User: How does a small helical binder grip a surface where exposed isoleucine, proline and tyrosine side chains lie among lysines and arginines? It has to cover greasy patches while accommodating the charges beside them. The target is a STAS/SEC14 domain-containing protein from unclassified candidate division Zixibacteria.

Target sequence: MSFSMNFTIDADQERRVIFSKIYGIWKEETAHEYHDEFMKVVQPLLTEKWVKLINLLNWKTSYPEMVAVIGEHINWCHTHNAVYSIYVVDNPITRNQLKRMIAHSDYPEECKIFASVSEADRFLKEKGF

Starting minibinder, 81 residues: NKREELRAEIIADLAEFYANPSPAVSPEELRRLVERVADIILEELELAVESGGEITDEFHRKADALHAENKEIDAIIKGLN

Co-folded model of the target and the binder:
């Protein structure tokens, strides 16, 4: 588990799901810190298929320079056995920012957006996670 | 122009996001609210570009105002109080 003023990262080893909550306003440095901490937390899962569920319900906004950093983070995940990147967002401002980040990645079809944690978690359970 | 093209894309995306509005919201009112949300999104993007990577008190106040207005509009479209 990793904690910060801007995020949490927690692994469910049995399900092979990384849960993360995102807060506040992010800038490029925040995205780099997140990726570094994410890599540490996910290490035990990298040898087989895993997924992530990212809760953006409390995320306010981010800077344009961050888009590329998060896009490359998504690429890193999916070149290291991630099968799905699942996002929970319920407001159009945050949703638009997320879609730009996903579009910067090479894995847009692996990224799914849901309006609630329960819908997102149900999707993962249906896929065997 | 590029801004108008982006605005049109945002409006189309919002129409999907708000596909099930409150029956109390007329189609004409929904259109006006969706267009305002699209403009809020564009203003937030422009604010982020103008800030140049600095998170100042002024940036926080402007971002908060945009999110608060969006939250009010969202509640209207969804029929929440």
């Amino acid at each position: 588990m990793s904690f910060s003023m801007n995020f949490t990262i927690d692994a469910d080893q049995e399900r092979r799901v990384i849960f993360s909550k995102i807060y506040g306003i992010w800038k490029e440095e925040t995205a780099h810190e997140y990726h570094d901490e994410f890599m540490k937390v996910v290490q035990p899962l990298l040898t087989e298929k895993w997924v992530k569920l990212i809760n953006l319900l409390n995320w306010k906004t981010s800077y344009p320079e961050m888009v590329a950093v998060i896009g490359e983070h998504i690429n890193w995940c999916h070149t290291h056995n991630a099968v799905y990147s699942i996002y929970v967002v319920d407001n159009p401002i945050t949703r638009n920012q997320l879609k730009r980040m996903i579009a910067h990645s090479d894995y847009p079809e692996e990224c799914k957006i849901f309006a609630s944690v329960s819908e997102a978690d149900r999707f993962l359970k249906e896929k065997g996670f | 122009n590029k801004r108008e093209e982006l605005r049109a894309e945002i409006i189309a995306d919002l129409a999907e996001f708000y596909a099930n509005p409150s029956p109390a919201v007329s189609p004409e009112e929904l259109r006006r609210l969706v267009e305002r949300v699209a403009d809020i999104i564009l203003e937030e993007l422009e604010l982020a570009v103008e800030s140049g990577g600095e998170i100042t008190d002024e940036f926080h106040r402007k971002a908060d105002a945009l999110h608060a207005e969006n939250k009010e509009i969202d509640a209207i479209i969804k029929g929440l109080n």

Model: Each round makes swaps in the binder and is compared with the baseline, the best design so far. All structures and binding effects here are computed, not measured, and may be mistaken.

User: What does Val49Pro+Ser51Leu do in helix 2? Val49 grazes target Pro64, and Ser51 hydrogen-bonds to target Tyr63.

Model: Predicted affinity is much lower, and no reliable pose emerges. Proline may disrupt the helix, and leucine cannot make serine's hydrogen bond, but their effects cannot be separated. The start remains the baseline.

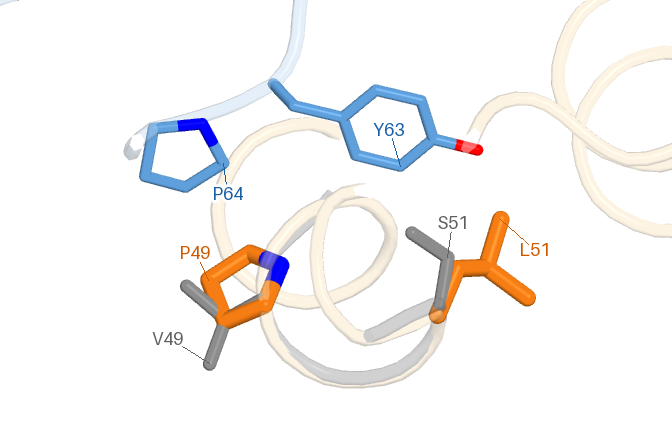
Val49Pro+Ser51Leu is overlaid on the earlier pose near target Tyr63 and Pro64, with old side chains gray, new ones orange and target residues blue. In every panel, a dashed line is a polar contact in that particular model; the text follows the consensus of the predictions, so the two can differ.

User: And Phe17Leu+Phe59Leu? Phe17 in helix 1 lies against target Asp90, Asn91, Pro92 and Arg95, and Phe59 in helix 3 against target Ile25, Thr61 and Tyr63.

Model: Predicted affinity is about the same, so neither is kept. On the target, Leu17 retains Pro92 and Arg95, and Leu59 only Ile25. A new hydrogen bond from binder His60 to target Lys60 may offset the reduced packing.

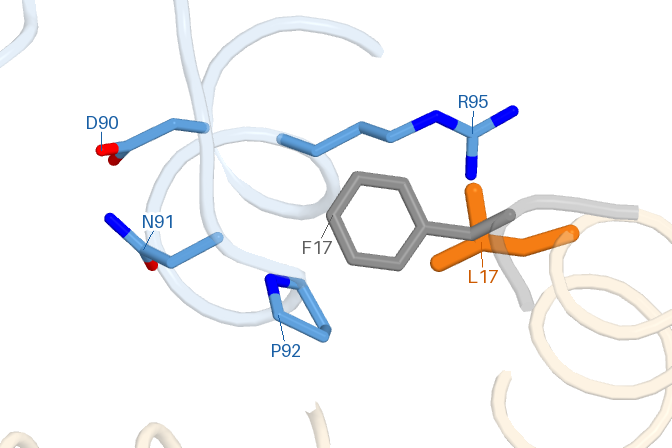
Phe17Leu is shown with target Asp90, Asn91, Pro92 and Arg95.

User: What about Leu14Val, where helix 1 rests on target Pro92?

Model: Predicted affinity is much higher, making this the baseline. Val14 hardly reaches that proline, but binder Tyr18 now meets it, binder Asp13 hydrogen-bonds to target Asn96, and binder Glu16 forms a salt bridge with target Arg95. The shorter side chain probably lets its neighbours settle closer.

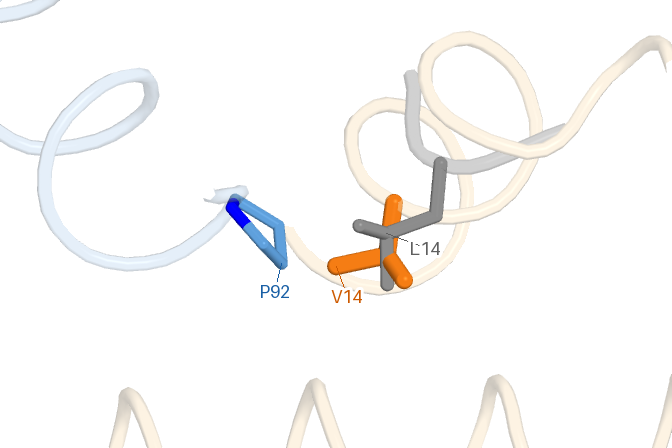
Leu14Val is shown beside target Pro92.

User: Ile55Leu+His67Glu? Loop residue Ile55 touches target Ile25, Lys27 and Tyr63, its backbone hydrogen-bonding to the last. His67 in helix 3 contacts target Ile93 and Lys60, hydrogen-bonding to that lysine's backbone.

Model: The pair gives much lower predicted affinity and is dropped. With no dependable pose, altered branching in the loop and a charge near the target backbone are only possible causes.

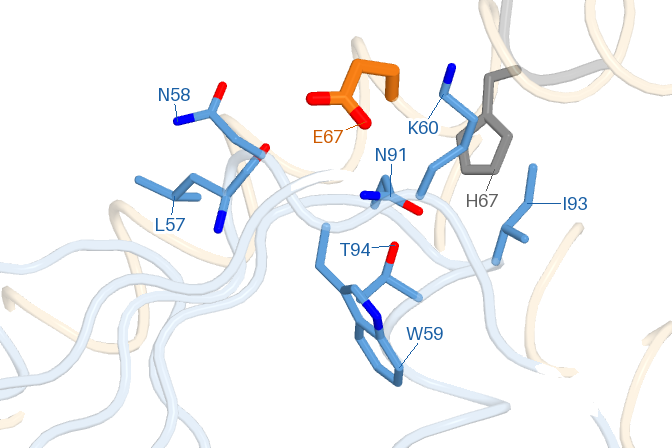
His67Glu is overlaid on the earlier pose near target Lys60, Asn91 and Ile93.

User: How does Ala48Met fare? This helix 2 alanine touches target Tyr63 and Pro64.

Model: Predicted affinity hardly moves, and the baseline stays. Methionine also reaches target Thr61 and Ser62, but binder Glu44 stops packing against that threonine, so the changes may cancel.

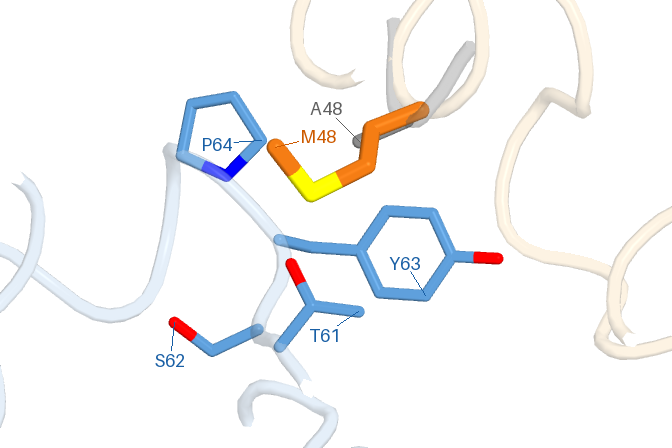
Ala48Met is shown with target Thr61, Ser62, Tyr63 and Pro64.

User: And Val14Phe+Ile41Trp? Val14 skims target Pro92, while Ile41 in helix 2 sits against target Ile93 and Asn96.

Model: Predicted affinity is far lower, so both are discarded. The binder cannot be placed with confidence. Either large ring could crowd the interface.

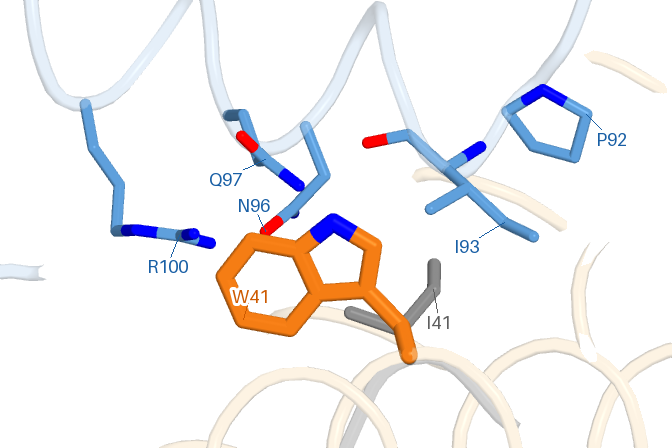
Ile41Trp is overlaid on the earlier pose near target Pro92, Ile93 and Asn96.

User: What about Glu16Thr+Gly53Leu? Glu16 in helix 1 pairs with target Arg95 and Lys99, and loop residue Gly53 brushes target Lys27 and Tyr63.

Model: This round has much lower predicted affinity and no trustworthy pose, so the baseline holds. Losing the negative charge could be responsible, as could replacing a glycine that helps the loop turn.

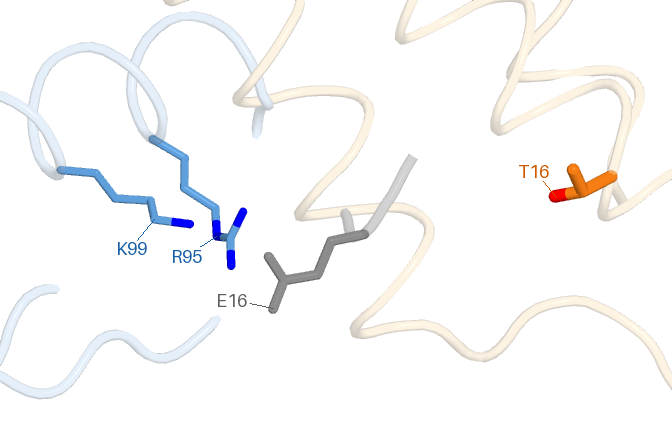
Glu16Thr is overlaid on the earlier pose near target Arg95 and Lys99.

User: Ile40Leu, where helix 2 meets target Ile93?

Model: Predicted affinity is essentially unchanged, and isoleucine stays. Leucine makes no consistent target contact, suggesting that this one contributes little.

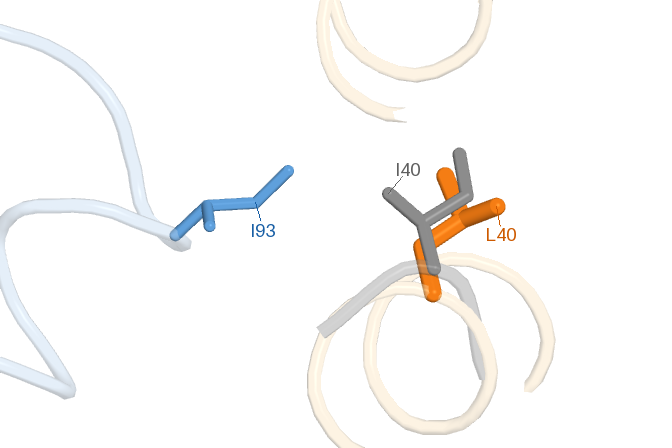
Ile40Leu is shown beside target Ile93.

User: What of Phe17Tyr+Ala48Leu? Phe17 covers target Asp90 through Pro92 and Arg95, and Ala48 meets target Tyr63 and Pro64.

Model: Predicted affinity is higher, and both join the baseline. Tyr17 hydrogen-bonds to the backbone of target Asp90 while keeping the ring's other contacts, and Leu48 lies against target Ser62 and Tyr63. Binder Gly53 gains a backbone hydrogen bond to target Lys27, though binder His67 loses its packing against target Lys60. The new hydroxyl plausibly helps, but this round cannot divide the credit.

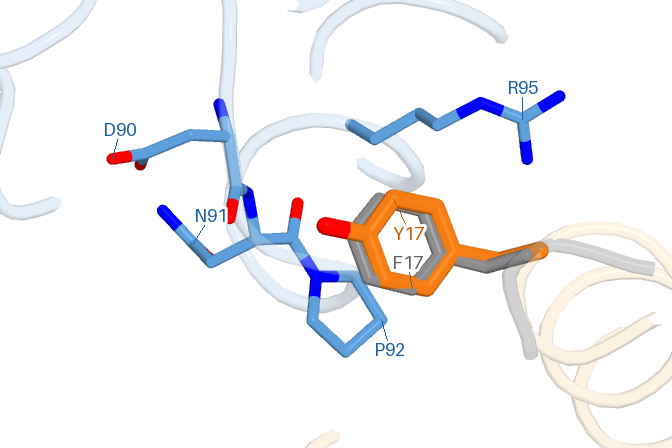
Phe17Tyr is shown with target Asp90, Asn91, Pro92 and Arg95.

User: And Tyr17Phe+His67Tyr? Tyr17 bonds to the target backbone at Asp90, and His67 does so at Lys60 while touching target Ile93.

Model: Much lower predicted affinity rules the pair out. Phe17 still covers its patch and Tyr67 touches target Ile93, but both hydrogen bonds disappear, which may account for part of the loss.

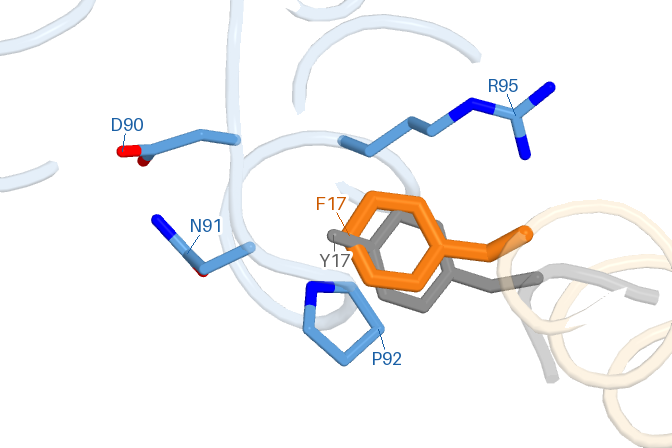
Tyr17Phe is shown with target Asp90, Asn91, Pro92 and Arg95.

User: What does His67Tyr do alone, starting from those same contacts with target Lys60 and Ile93?

Model: Predicted affinity is lower, so histidine stays. Here Tyr67 keeps the backbone bond and touches both residues. Elsewhere, binder Leu48, Ile55 and His60 lose contacts with target Ser62, Lys27 and Lys60, respectively, perhaps because the larger ring shifts the binder. The milder loss than in the previous round suggests that binder Tyr17's hydroxyl matters.

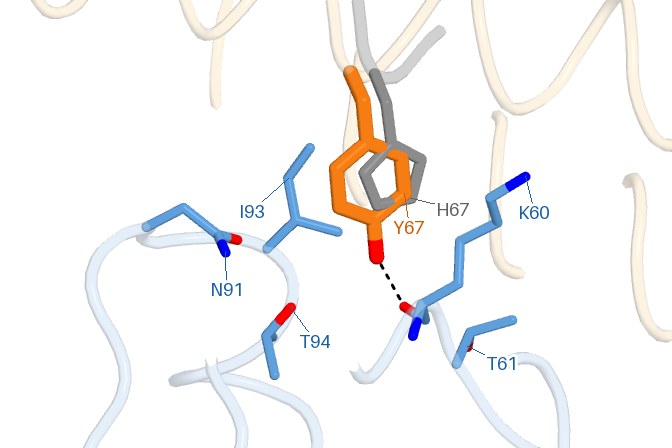
His67Tyr is shown with target Lys60, Thr61 and Ile93.

User: Glu44Ile+Ala63Leu? Glu44 in helix 2 touches and hydrogen-bonds to target Thr61, and Ala63 in helix 3 scarcely reaches target Lys60.

Model: Together they give higher predicted affinity and are carried forward. Ile44 meets target Ile93, and Leu63 spans target Ile25, Lys60 and Thr61. The added nonpolar contact probably outweighs losing the hydrogen bonds from binder Glu44 and His60, though neither swap is isolated.

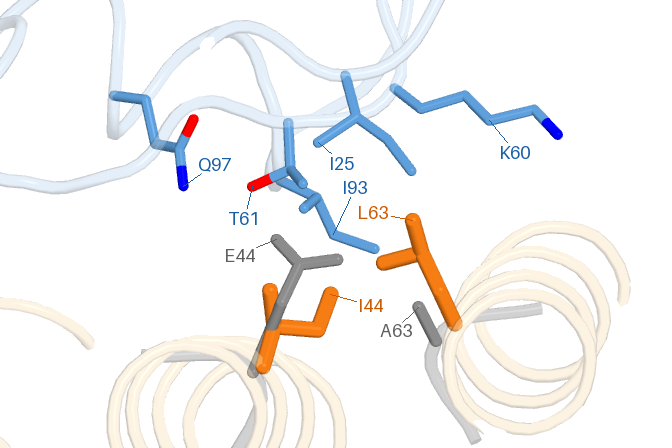
Glu44Ile+Ala63Leu is shown with target Ile25, Lys60, Thr61 and Ile93.

User: How about Glu9Arg+Leu66Lys? Glu9 in helix 1 grazes target Arg100, as Leu66 in helix 3 does target Ile93.

Model: Predicted affinity is far lower, with no convincing pose, and neither is kept. Such faint contacts explain little, but the added positive charge may repel this basic surface.

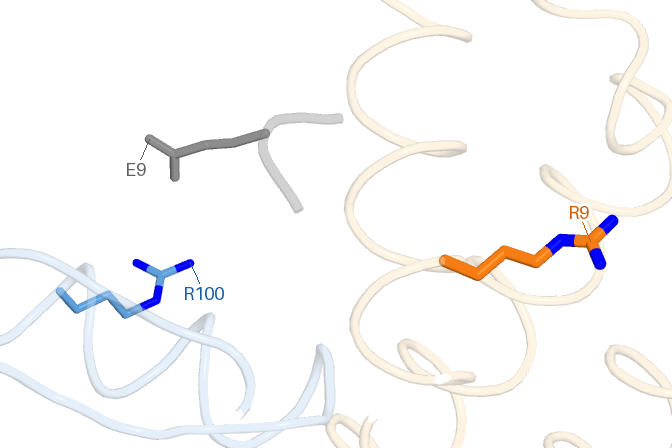
Glu9Arg is overlaid on the earlier pose near target Arg100.

User: And Tyr17His+Leu48Gln? Tyr17 bonds to target Asp90, while Leu48 now touches target Ser62, Tyr63 and Pro64.

Model: Predicted affinity comes out lower, leaving the baseline in place. His17 loses the backbone bond. Gln48 hydrogen-bonds to target Thr61 and the Ser62 backbone, and binder His67 and Asn70 bond to target Asn91. These new bonds may merely replace bonds to water, without repaying what tyrosine and leucine provide.

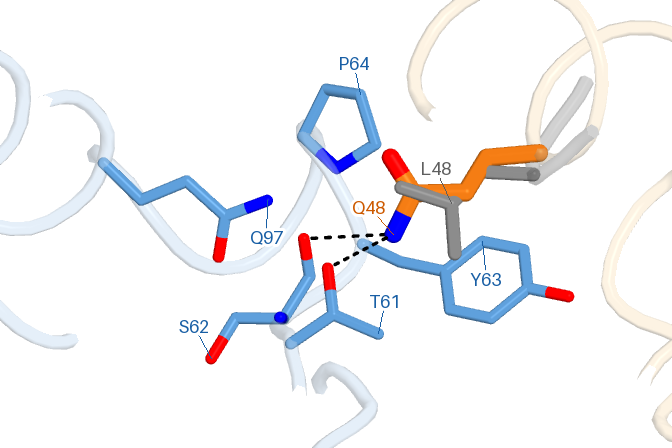
Leu48Gln is shown with target Thr61, Ser62, Tyr63 and Pro64.

User: Leu66Asp+His67Gln? Leu66 brushes target Ile93, which His67 contacts while bonding to target Lys60.

Model: The pair has lower predicted affinity and is set aside. Asp66 remains peripheral, and Gln67 keeps the backbone bond, but both Gln67 and binder Ile40 lose contact with target Ile93. Poorer coverage there is a possible cause, as is the new charge.

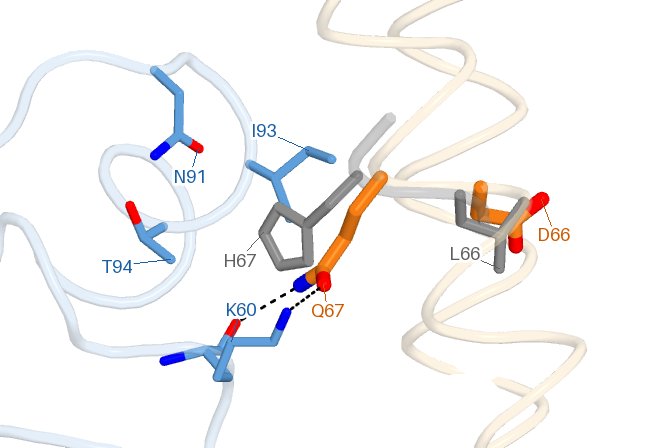
Leu66Asp+His67Gln is shown with target Lys60, Asn91, Ile93 and Thr94.

User: What about Asn70Ala, where helix 3 touches target Pro92 and Ile93?

Model: Predicted affinity stays about level, and the baseline is retained. Alanine touches only target Ile93, so the amide seems dispensable.

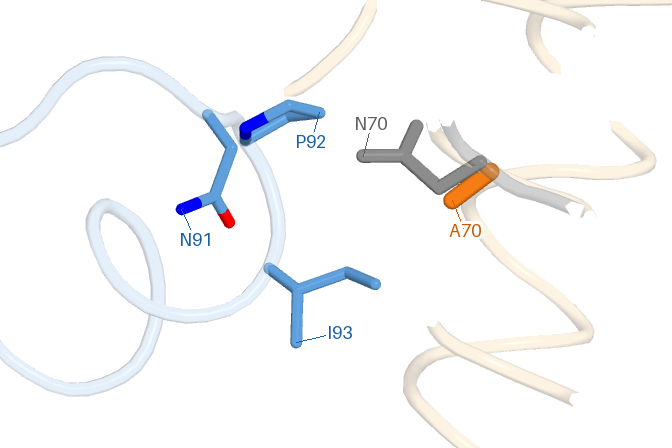
Asn70Ala is shown with target Asn91, Pro92 and Ile93.

User: Which design ranks highest overall?

Model: The one carrying Leu14Val+Phe17Tyr+Glu44Ile+Ala48Leu+Ala63Leu. Its predicted affinity is much higher than the start's, and its interface is modelled with confidence.

Its sequence: NKREELRAEIIADVAEYYANPSPAVSPEELRRLVERVADIILEILELLVESGGEITDEFHRKLDALHAENKEIDAIIKGLN

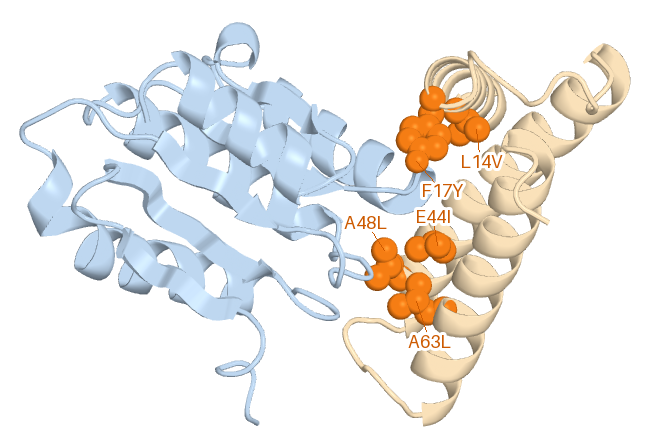
The whole final complex shows the target in pale blue and the binder in pale orange, with side chains that differ from the start as orange spheres.

User: So what does this target want from a binder?

Model: The predictions favor nonpolar cover for two patches. Binder Tyr17, Tyr18, Val37, Ile41 and Ile44 surround target Pro92 and Ile93, with a compact valine at binder position 14. Binder Leu48, Ile55 and Leu63 cover the region around target Ile25 and Tyr63.

They also favor rings that both pack and hydrogen-bond to the target backbone: tyrosine at binder position 17 and histidine at 67. Acidic side chains complement the surrounding charges, with binder Asp13 and Glu16 facing target Arg95 and Lys99, and binder Asp64 facing target Lys60. Binder positions 40, 59 and 70 appear more tolerant.

The predictions disfavor tyrosine at binder position 67. On the less certain evidence of paired swaps, they also argue against bulky rings at 14 and 41, proline in helix 2, changes to loop residues 53 and 55, and trading the binder's acidic side chains for neutral or positive ones.